An antibody meeting this site on the ethanolamine utilization protein from Paraburkholderia faces a mixed surface. Aromatic and aliphatic groups, which favor burial, lie near an acidic strand whose carboxylates and backbone need polar partners if they are to give up their water. One set of loops has to accommodate both kinds of chemistry.

Target sequence: MDSGAVSVHFDSGHLFLDLSDGESVEFPLGWFPVLQAATETERGHFAISLDRQQLYWPDLDEEMSISALLQSLPDRTRH

Starting antibody Fv: VH: QVQLQQSGPELVRPGVSVKISCKGSGYTFTKGHIHWVKQSHAESLEWIGVINPGKGDTNYNQKFKDKATMTVDISSSTAYLELARLTSEDSAIYYCARLAKGIGALGYWGQGTLVTVSS VL: DIVMTQTPKFLLVSAGDKVTITCKASQSSEGPLTWYQQKPGQSPKLLIYYDSVRAAGVPDRFTGSGYGTDFTFTISTVQAEDLAVYFCQQYNTNPWTFGGGTKVEIK

Here is the predicted structure of the unmutated complex.
Amino acid sequence: MDSGAVSVHFDSGHLFLDLSDGESVEFPLGWFPVLQAATETERGHFAISLDRQQLYWPDLDEEMSISALLQSLPDRTRH
Amino acid sequence: QVQLQQSGPELVRPGVSVKISCKGSGYTFTKGHIHWVKQSHAESLEWIGVINPGKGDTNYNQKFKDKATMTVDISSSTAYLELARLTSEDSAIYYCARLAKGIGALGYWGQGTLVTVSS
Amino acid sequence: DIVMTQTPKFLLVSAGDKVTITCKASQSSEGPLTWYQQKPGQSPKLLIYYDSVRAAGVPDRFTGSGYGTDFTFTISTVQAEDLAVYFCQQYNTNPWTFGGGTKVEIK
């Protein structure tokens, strides 16, 4: 089952990604040095692509591939 | 396309300082953080630090805090690394680099600037 | 500082051999491991990020794996153009630190 991004949110140390299959995954914020260095307002200004496979932060000139993030997880599978 | 163009080789005497430049193009300079990396030998890479050109914020490797100073000139889209009180241990290739988009890794590197400190 | 102990320091192999390089972190940074290739006379080139994800254009003979403090980089069938020094790097913890490098030569 191919998953896409539904929403993103943050706390002081993590990015939380909610997926279209109903799962949520978390990443330490330090994985994303550009986001880690940004303000809370800048991190909150993101967009999700129509196919749910890309995240964009125009204010930071940054983007993120959902498939790359999911591939990196040791217990995430290609289901 | 993102490009980082560094200044040419430096041959300097011990005890003086040198200032290396890194001109960024193909992206919005104020949004691309510039990292500096020292390569003393083919198998020795050391991270010096990072500067945010838009905000002026810096983070240094503590090892280099009294040796290196990172600055930017936004109007020329150029980052600088100044190395003070040079000794033979400072002889190295110095790279500027920035993160690839969407990747927490250094995807764009300058060509390197060779600094040689002669006795 | 997180010390990245990279082994071996040197490999002399034949074309077609499997190359295995390991990096051991002195403690977990909670951040992922990155692998770079540096061919003679060139700047480092990103190969693997997020522990295991190949950068664009990197052939699938290059793989990365590992978790926590123990990481492995593999070239499944080494080719002549793979002659380079390979470095691992952690980046979540200041200072960012590199492994000591592995020189791969093809006989």

All structures here are predicted, and every statement about binding comes from evaluating those models, with nothing measured. Antibody residues carry H: for the heavy chain or L: for the light chain, numbered sequentially along each, while target residues have no prefix.

At the start, the light chain gathers around Trp31, Pro33 and the helix bearing Ala68 to Ser72. The heavy chain mainly faces the acidic stretch from Asp59 to Glu63. Each step tests a mutation against the baseline, the best design up to that point.

## Step 1: H:Lys55Arg

With H:Lys55Arg, in CDR-H2, the design ranks about the same, and the baseline stands. Lysine forms a salt bridge with Glu42, and arginine forms it too. Either cation appears to satisfy this carboxylate.

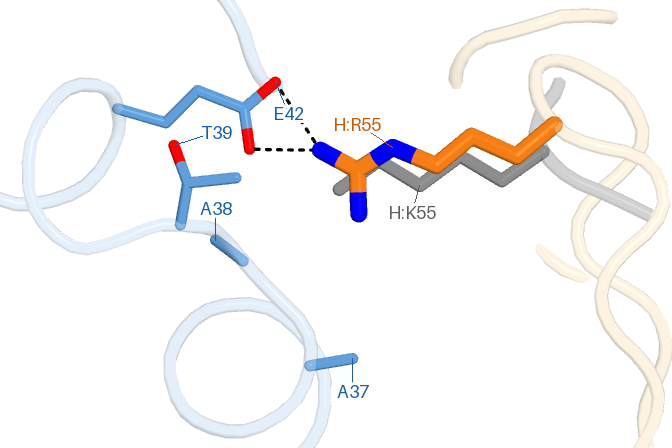
H:Lys55Arg near Ala37, Thr39 and Glu42, with the old side chain in gray, the new one in orange and target residues in blue. In every panel, a dashed line is a polar contact in that particular model; the text goes by what most predictions agree on, which may be fewer bonds.

## Step 2: H:Leu99Ile

H:Leu99Ile, in CDR-H3, leaves computed binding essentially unchanged and is not kept. Both isomers rest against Pro33, and nearby H:Lys101 picks up contact with Glu62. The proline ring seems indifferent to where its aliphatic partner branches.

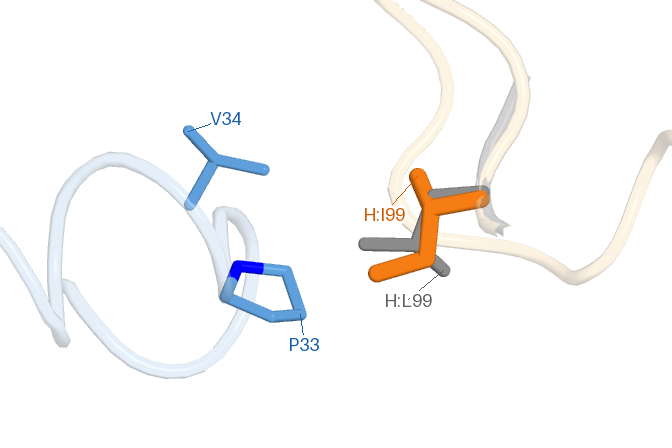
H:Leu99Ile beside Pro33 and Val34.

## Step 3: H:Gly102His

Computed binding goes down with H:Gly102His, also in CDR-H3, so glycine stays. The glycine backbone hydrogen-bonds to Glu62 and pairs with the backbone of Glu63. Histidine retains the Glu62 bond but only leans against Glu63, and a new salt bridge from H:Lys101 to Glu63 does not compensate. A side chain here probably hinders the loop's close approach to the strand.

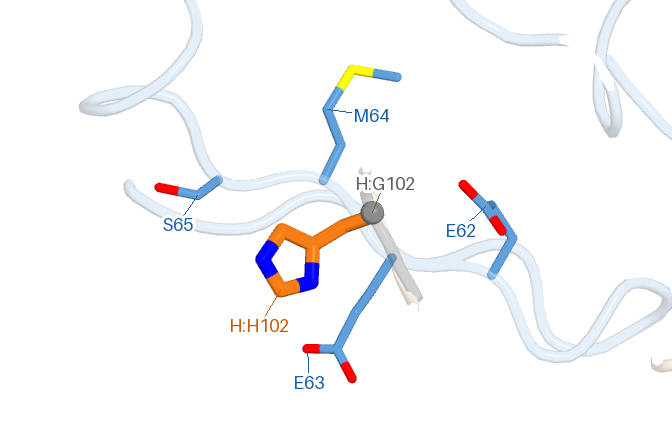
H:Gly102His along Glu62, Glu63, Met64 and Ser65.

## Step 4: L:Ser52Asn

L:Ser52Asn, in CDR-L2, ranks higher and becomes the baseline. Serine only grazes Gln71 and Ser72. Asparagine hydrogen-bonds to the backbone of Gln71, and its own backbone bonds to that residue as well. The longer amide side chain plausibly turns a loose approach into a defined polar attachment to the helix.

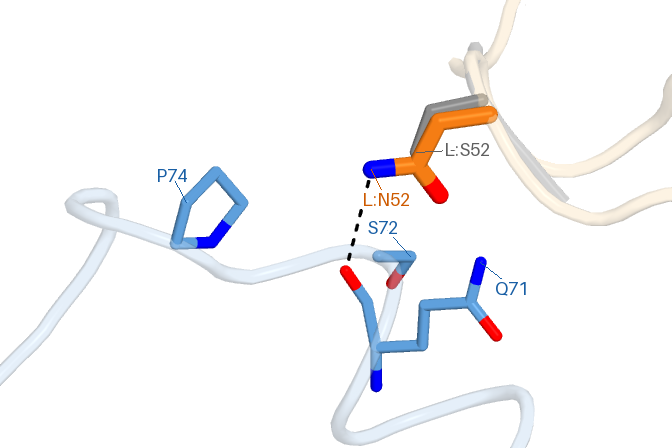
L:Ser52Asn with Gln71, Ser72 and Pro74.

## Step 5: L:Gly31Leu

The ranking holds about level after L:Gly31Leu, in CDR-L1, and the baseline is unchanged. Glycine scarcely reaches Trp31, whereas leucine lies against both Gly30 and Trp31. L:Asn92 gains a hydrogen bond to the Gly30 backbone and contact with Pro33, and H:Lys101 meets Glu62, but L:Tyr50 loses touch with Ala68. The added contacts bring no net predicted benefit in this setting.

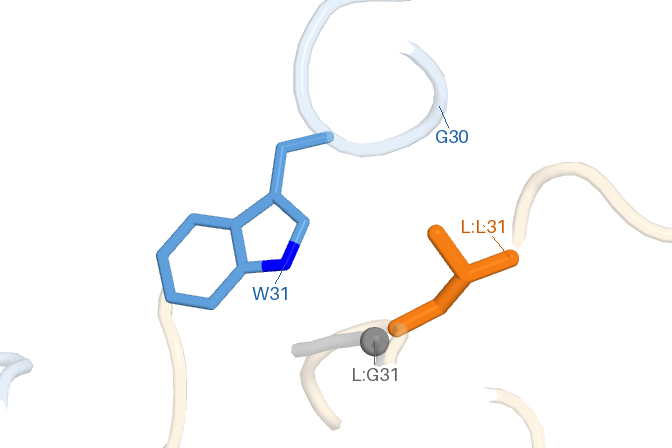
L:Gly31Leu next to Gly30 and Trp31.

## Step 6: L:Val53Lys

L:Val53Lys, in CDR-L2, ranks far lower and is discarded. Valine sits against Ala68 and Gln71 on the helix. The lysine variant has no reliably predicted arrangement, so its contacts cannot be read. A long, charged chain may be a poor substitute for a compact nonpolar group on this surface.

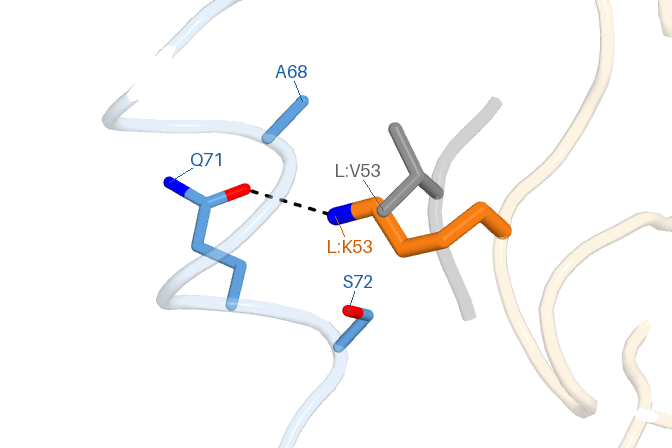
L:Val53Lys by Ala68, Gln71 and Ser72.

## Step 7: L:Tyr91Thr

L:Tyr91Thr, in CDR-L3, makes little difference to computed binding and is not adopted. Tyrosine hydrogen-bonds to the Trp31 backbone and covers Trp31 and Pro33, while threonine merely brushes Gly30. H:Gly102 also loses its backbone pairing with Glu63, as H:Lys101 gains contact with Glu62. The contacts do not explain why these losses cost so little.

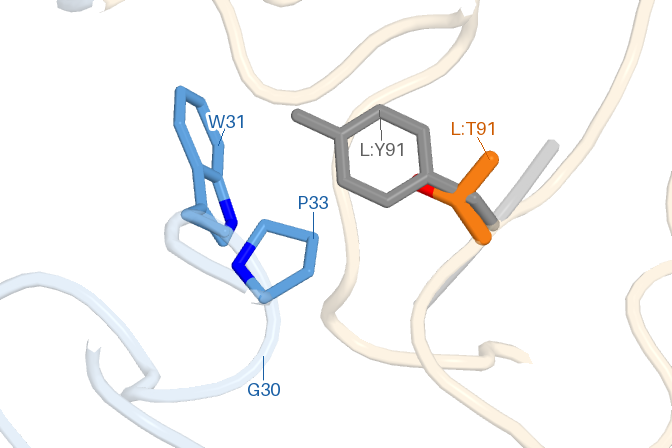
L:Tyr91Thr with Gly30, Trp31 and Pro33.

## Step 8: H:Ile103Ser

Computed binding goes up with H:Ile103Ser, in CDR-H3, and the mutation joins L:Ser52Asn in the baseline. Isoleucine has no persistent contact with the target, and serine comes only lightly against Pro33 and Glu62. Such faint contact hardly explains the gain. Removing bulk may let the loop settle more comfortably.

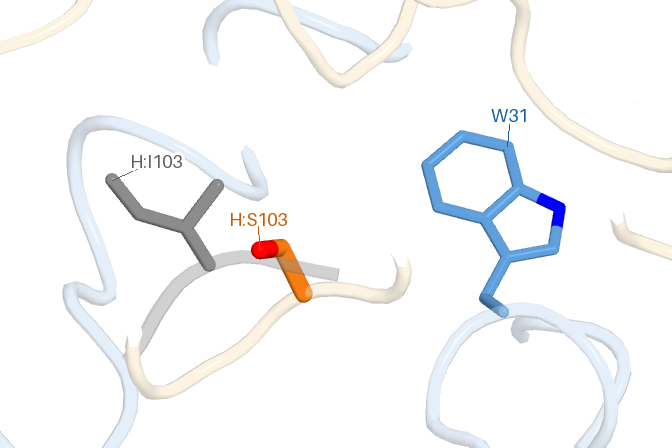
H:Ile103Ser with the target's Trp31.

## Step 9: L:Tyr50Ser

After L:Tyr50Ser, in CDR-L2, computed binding goes down sharply, and tyrosine is retained. Its ring lies against Trp31, Phe32, Leu69 and Ser72, spanning separate segments of the target. With serine, the complex cannot be modelled with confidence. A small hydroxyl side chain presumably leaves this largely nonpolar patch uncovered.

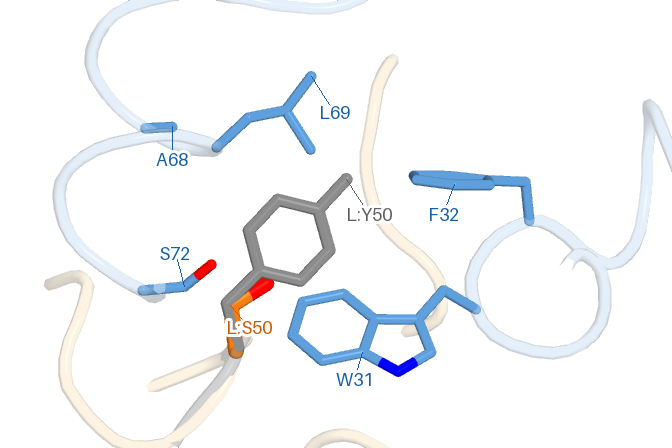
L:Tyr50Ser laid onto the earlier design's pose, with Trp31, Phe32, Ala68, Leu69 and Ser72.

## Step 10: H:Gly102Glu

The design ranks far lower with H:Gly102Glu, which is dropped. The backbone hydrogen bonds to Glu62 and Glu63 disappear, and the new side chain presses on Glu63, bringing negative charges together. Crowding would account for both histidine and glutamate faring badly, and repulsion probably makes glutamate the more costly.

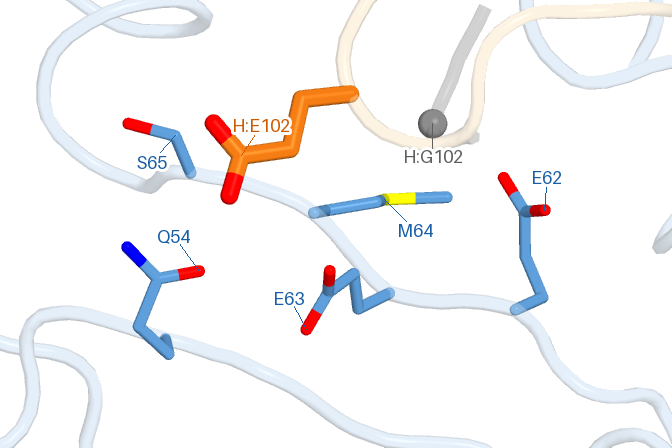
H:Gly102Glu among Gln54, Glu62, Glu63, Met64 and Ser65.

## Step 11: H:Lys55Arg

On the present baseline, H:Lys55Arg again ranks about level, and lysine stays. Arginine preserves the Glu42 salt bridge and this time adds a hydrogen bond to the Ala37 backbone. That bond may be worth little more than the bonds to water it replaces.

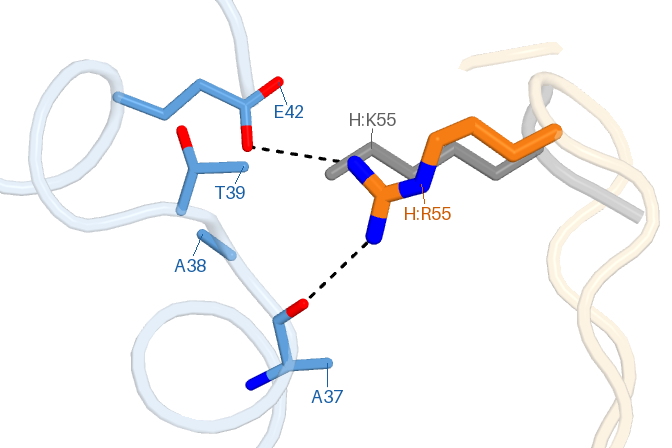
H:Lys55Arg with Ala37, Ala38, Thr39 and Glu42.

## Step 12: H:Ser103Arg

H:Ser103Arg sends computed binding down, so serine remains. The light contact with Pro33 and Glu62 is lost, and arginine finds no lasting partner despite the acidic strand nearby. Serine thus outranks both a bulky nonpolar residue and a bulky charged one, suggesting that small size is what counts.

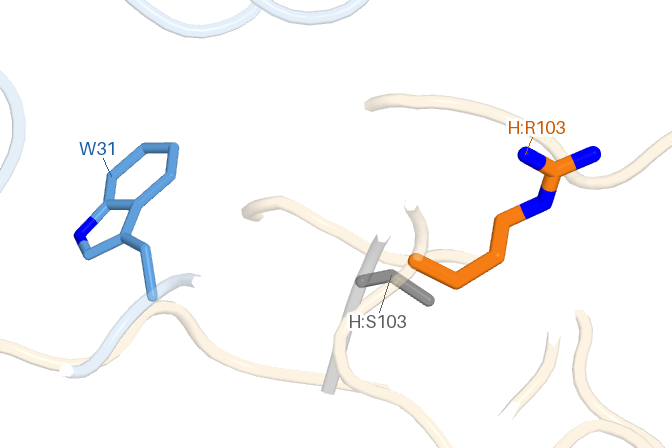
H:Ser103Arg with the target's Trp31.

## Step 13: L:Gly31Phe

L:Gly31Phe ranks much like the baseline and is set aside. Where glycine only skims Trp31, phenylalanine spreads over Pro28, Gly30 and Trp31. H:His33 gains contact with Val34, while L:Asn92 slips off Gly30. There is evidently room for a ring, but covering more surface does not by itself raise computed binding.

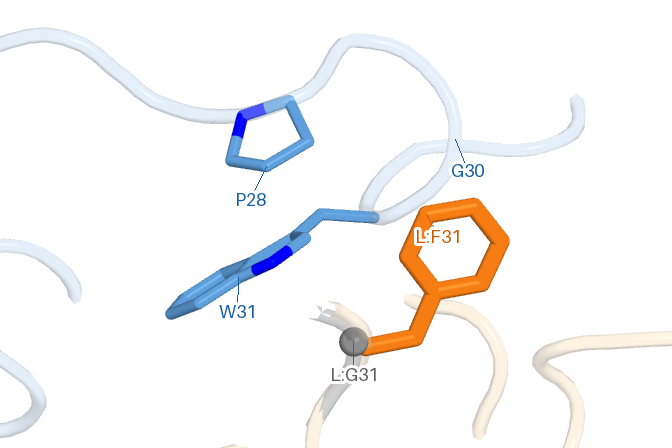
L:Gly31Phe against Pro28, Gly30 and Trp31.

## Step 14: L:Tyr50Glu

A much lower ranking follows L:Tyr50Glu, and the baseline stands. As with serine, no dependable model of the complex emerges. Glutamate lacks the ring that covers Trp31, Phe32 and Leu69, and would put a charge among nonpolar groups. The two substitutions together point to a need for broad hydrophobic cover.

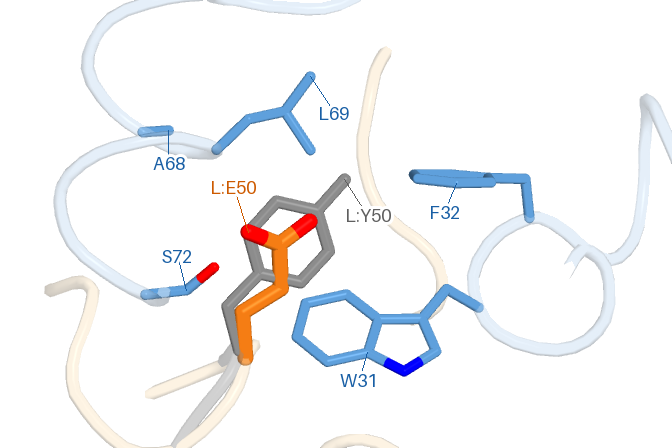
L:Tyr50Glu laid onto the earlier design's pose, with Trp31, Phe32, Ala68, Leu69 and Ser72.

## Step 15: L:Glu30Phe

L:Glu30Phe, in CDR-L1, ranks lower and is not carried forward. The backbone hydrogen bond to Trp31 survives, but glutamate's contact with Pro28 is lost and the ring makes none in its place. Phenylalanine may simply be left exposed to water, where glutamate is more at home.

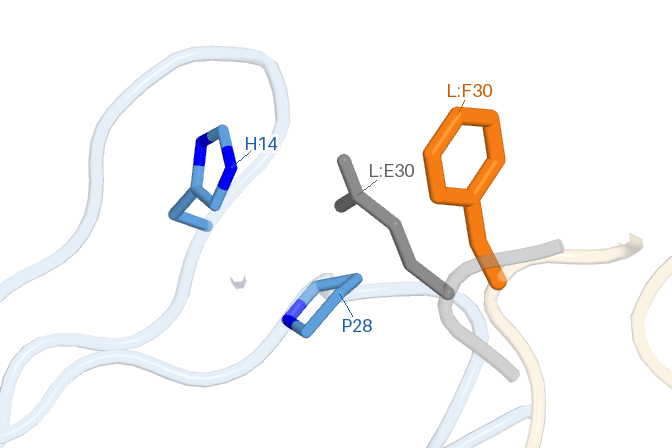
L:Glu30Phe with His14 and Pro28.

## Step 16: L:Gly31Leu

Tested on the baseline that now includes H:Ile103Ser, L:Gly31Leu ranks higher and is kept. Leucine again lies against Gly30 and Trp31, and now its backbone hydrogen-bonds to Arg76. L:Asn52 gains a hydrogen bond to Asp75, while L:Asn92 trades packing on Gly30 for a bond to its backbone and contact with Pro33. The links to Asp75 and Arg76, absent in step 5, may explain the different result, although how the heavy-chain serine would enable them is unclear.

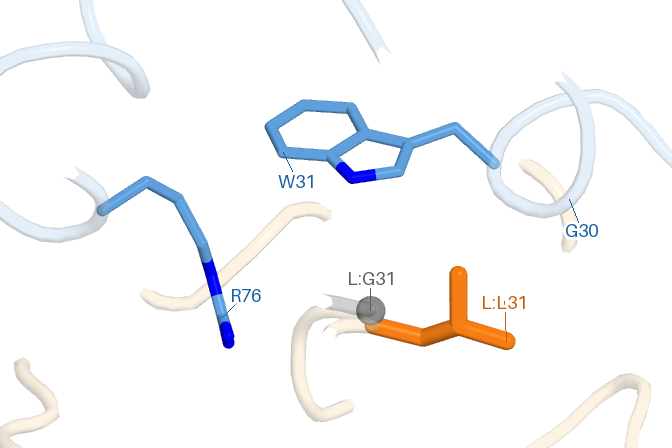
L:Gly31Leu with Gly30, Trp31 and Arg76.

## What the site asks of a binder

The best design combines H:Ile103Ser + L:Gly31Leu + L:Ser52Asn. It ranks far higher than the starting antibody, and its interface is predicted with confidence.

Final sequence: VH: QVQLQQSGPELVRPGVSVKISCKGSGYTFTKGHIHWVKQSHAESLEWIGVINPGKGDTNYNQKFKDKATMTVDISSSTAYLELARLTSEDSAIYYCARLAKGSGALGYWGQGTLVTVSS VL: DIVMTQTPKFLLVSAGDKVTITCKASQSSELPLTWYQQKPGQSPKLLIYYDNVRAAGVPDRFTGSGYGTDFTFTISTVQAEDLAVYFCQQYNTNPWTFGGGTKVEIK

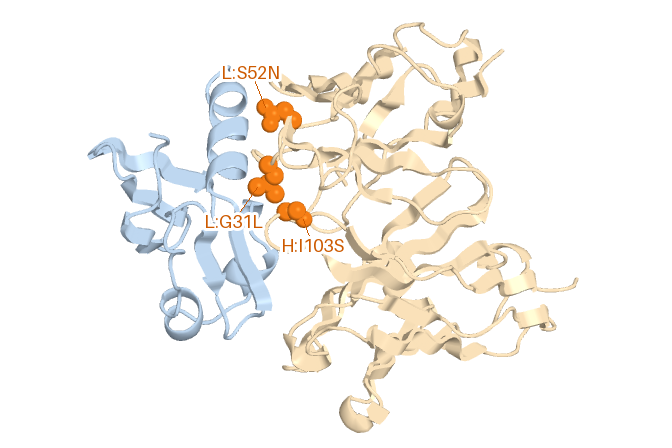
The whole final complex, with the target in pale blue, the binder in pale orange and side chains that differ from the start as orange spheres.

On the nonpolar side, the predictions favor tyrosine at L:50 over Trp31 and Leu69, with compact valine at L:53 against Ala68 and Gln71. Asparagine at L:52 supplies hydrogen bonds to the helix, and leucine at L:31 helps once serine occupies H:103. Pro33 accepts leucine or isoleucine at H:99, and L:91 tolerates threonine despite the tyrosine's extensive contacts.

On the acidic side, the models prefer glycine at H:102, whose backbone meets Glu62 and Glu63, with a small residue beside it at H:103. Lysine and arginine serve equally at H:55 opposite Glu42. H:Lys31 against Pro58 to Asp61, H:Lys101 paired with Asp61 and L:Asp51 paired with Arg76 also belong to the final interface, though none is tested by mutation.

The predictions argue against small or charged replacements for L:Tyr50, lysine at L:53, phenylalanine at L:30 and bulk at H:102 or H:103, especially a negative charge facing Glu63.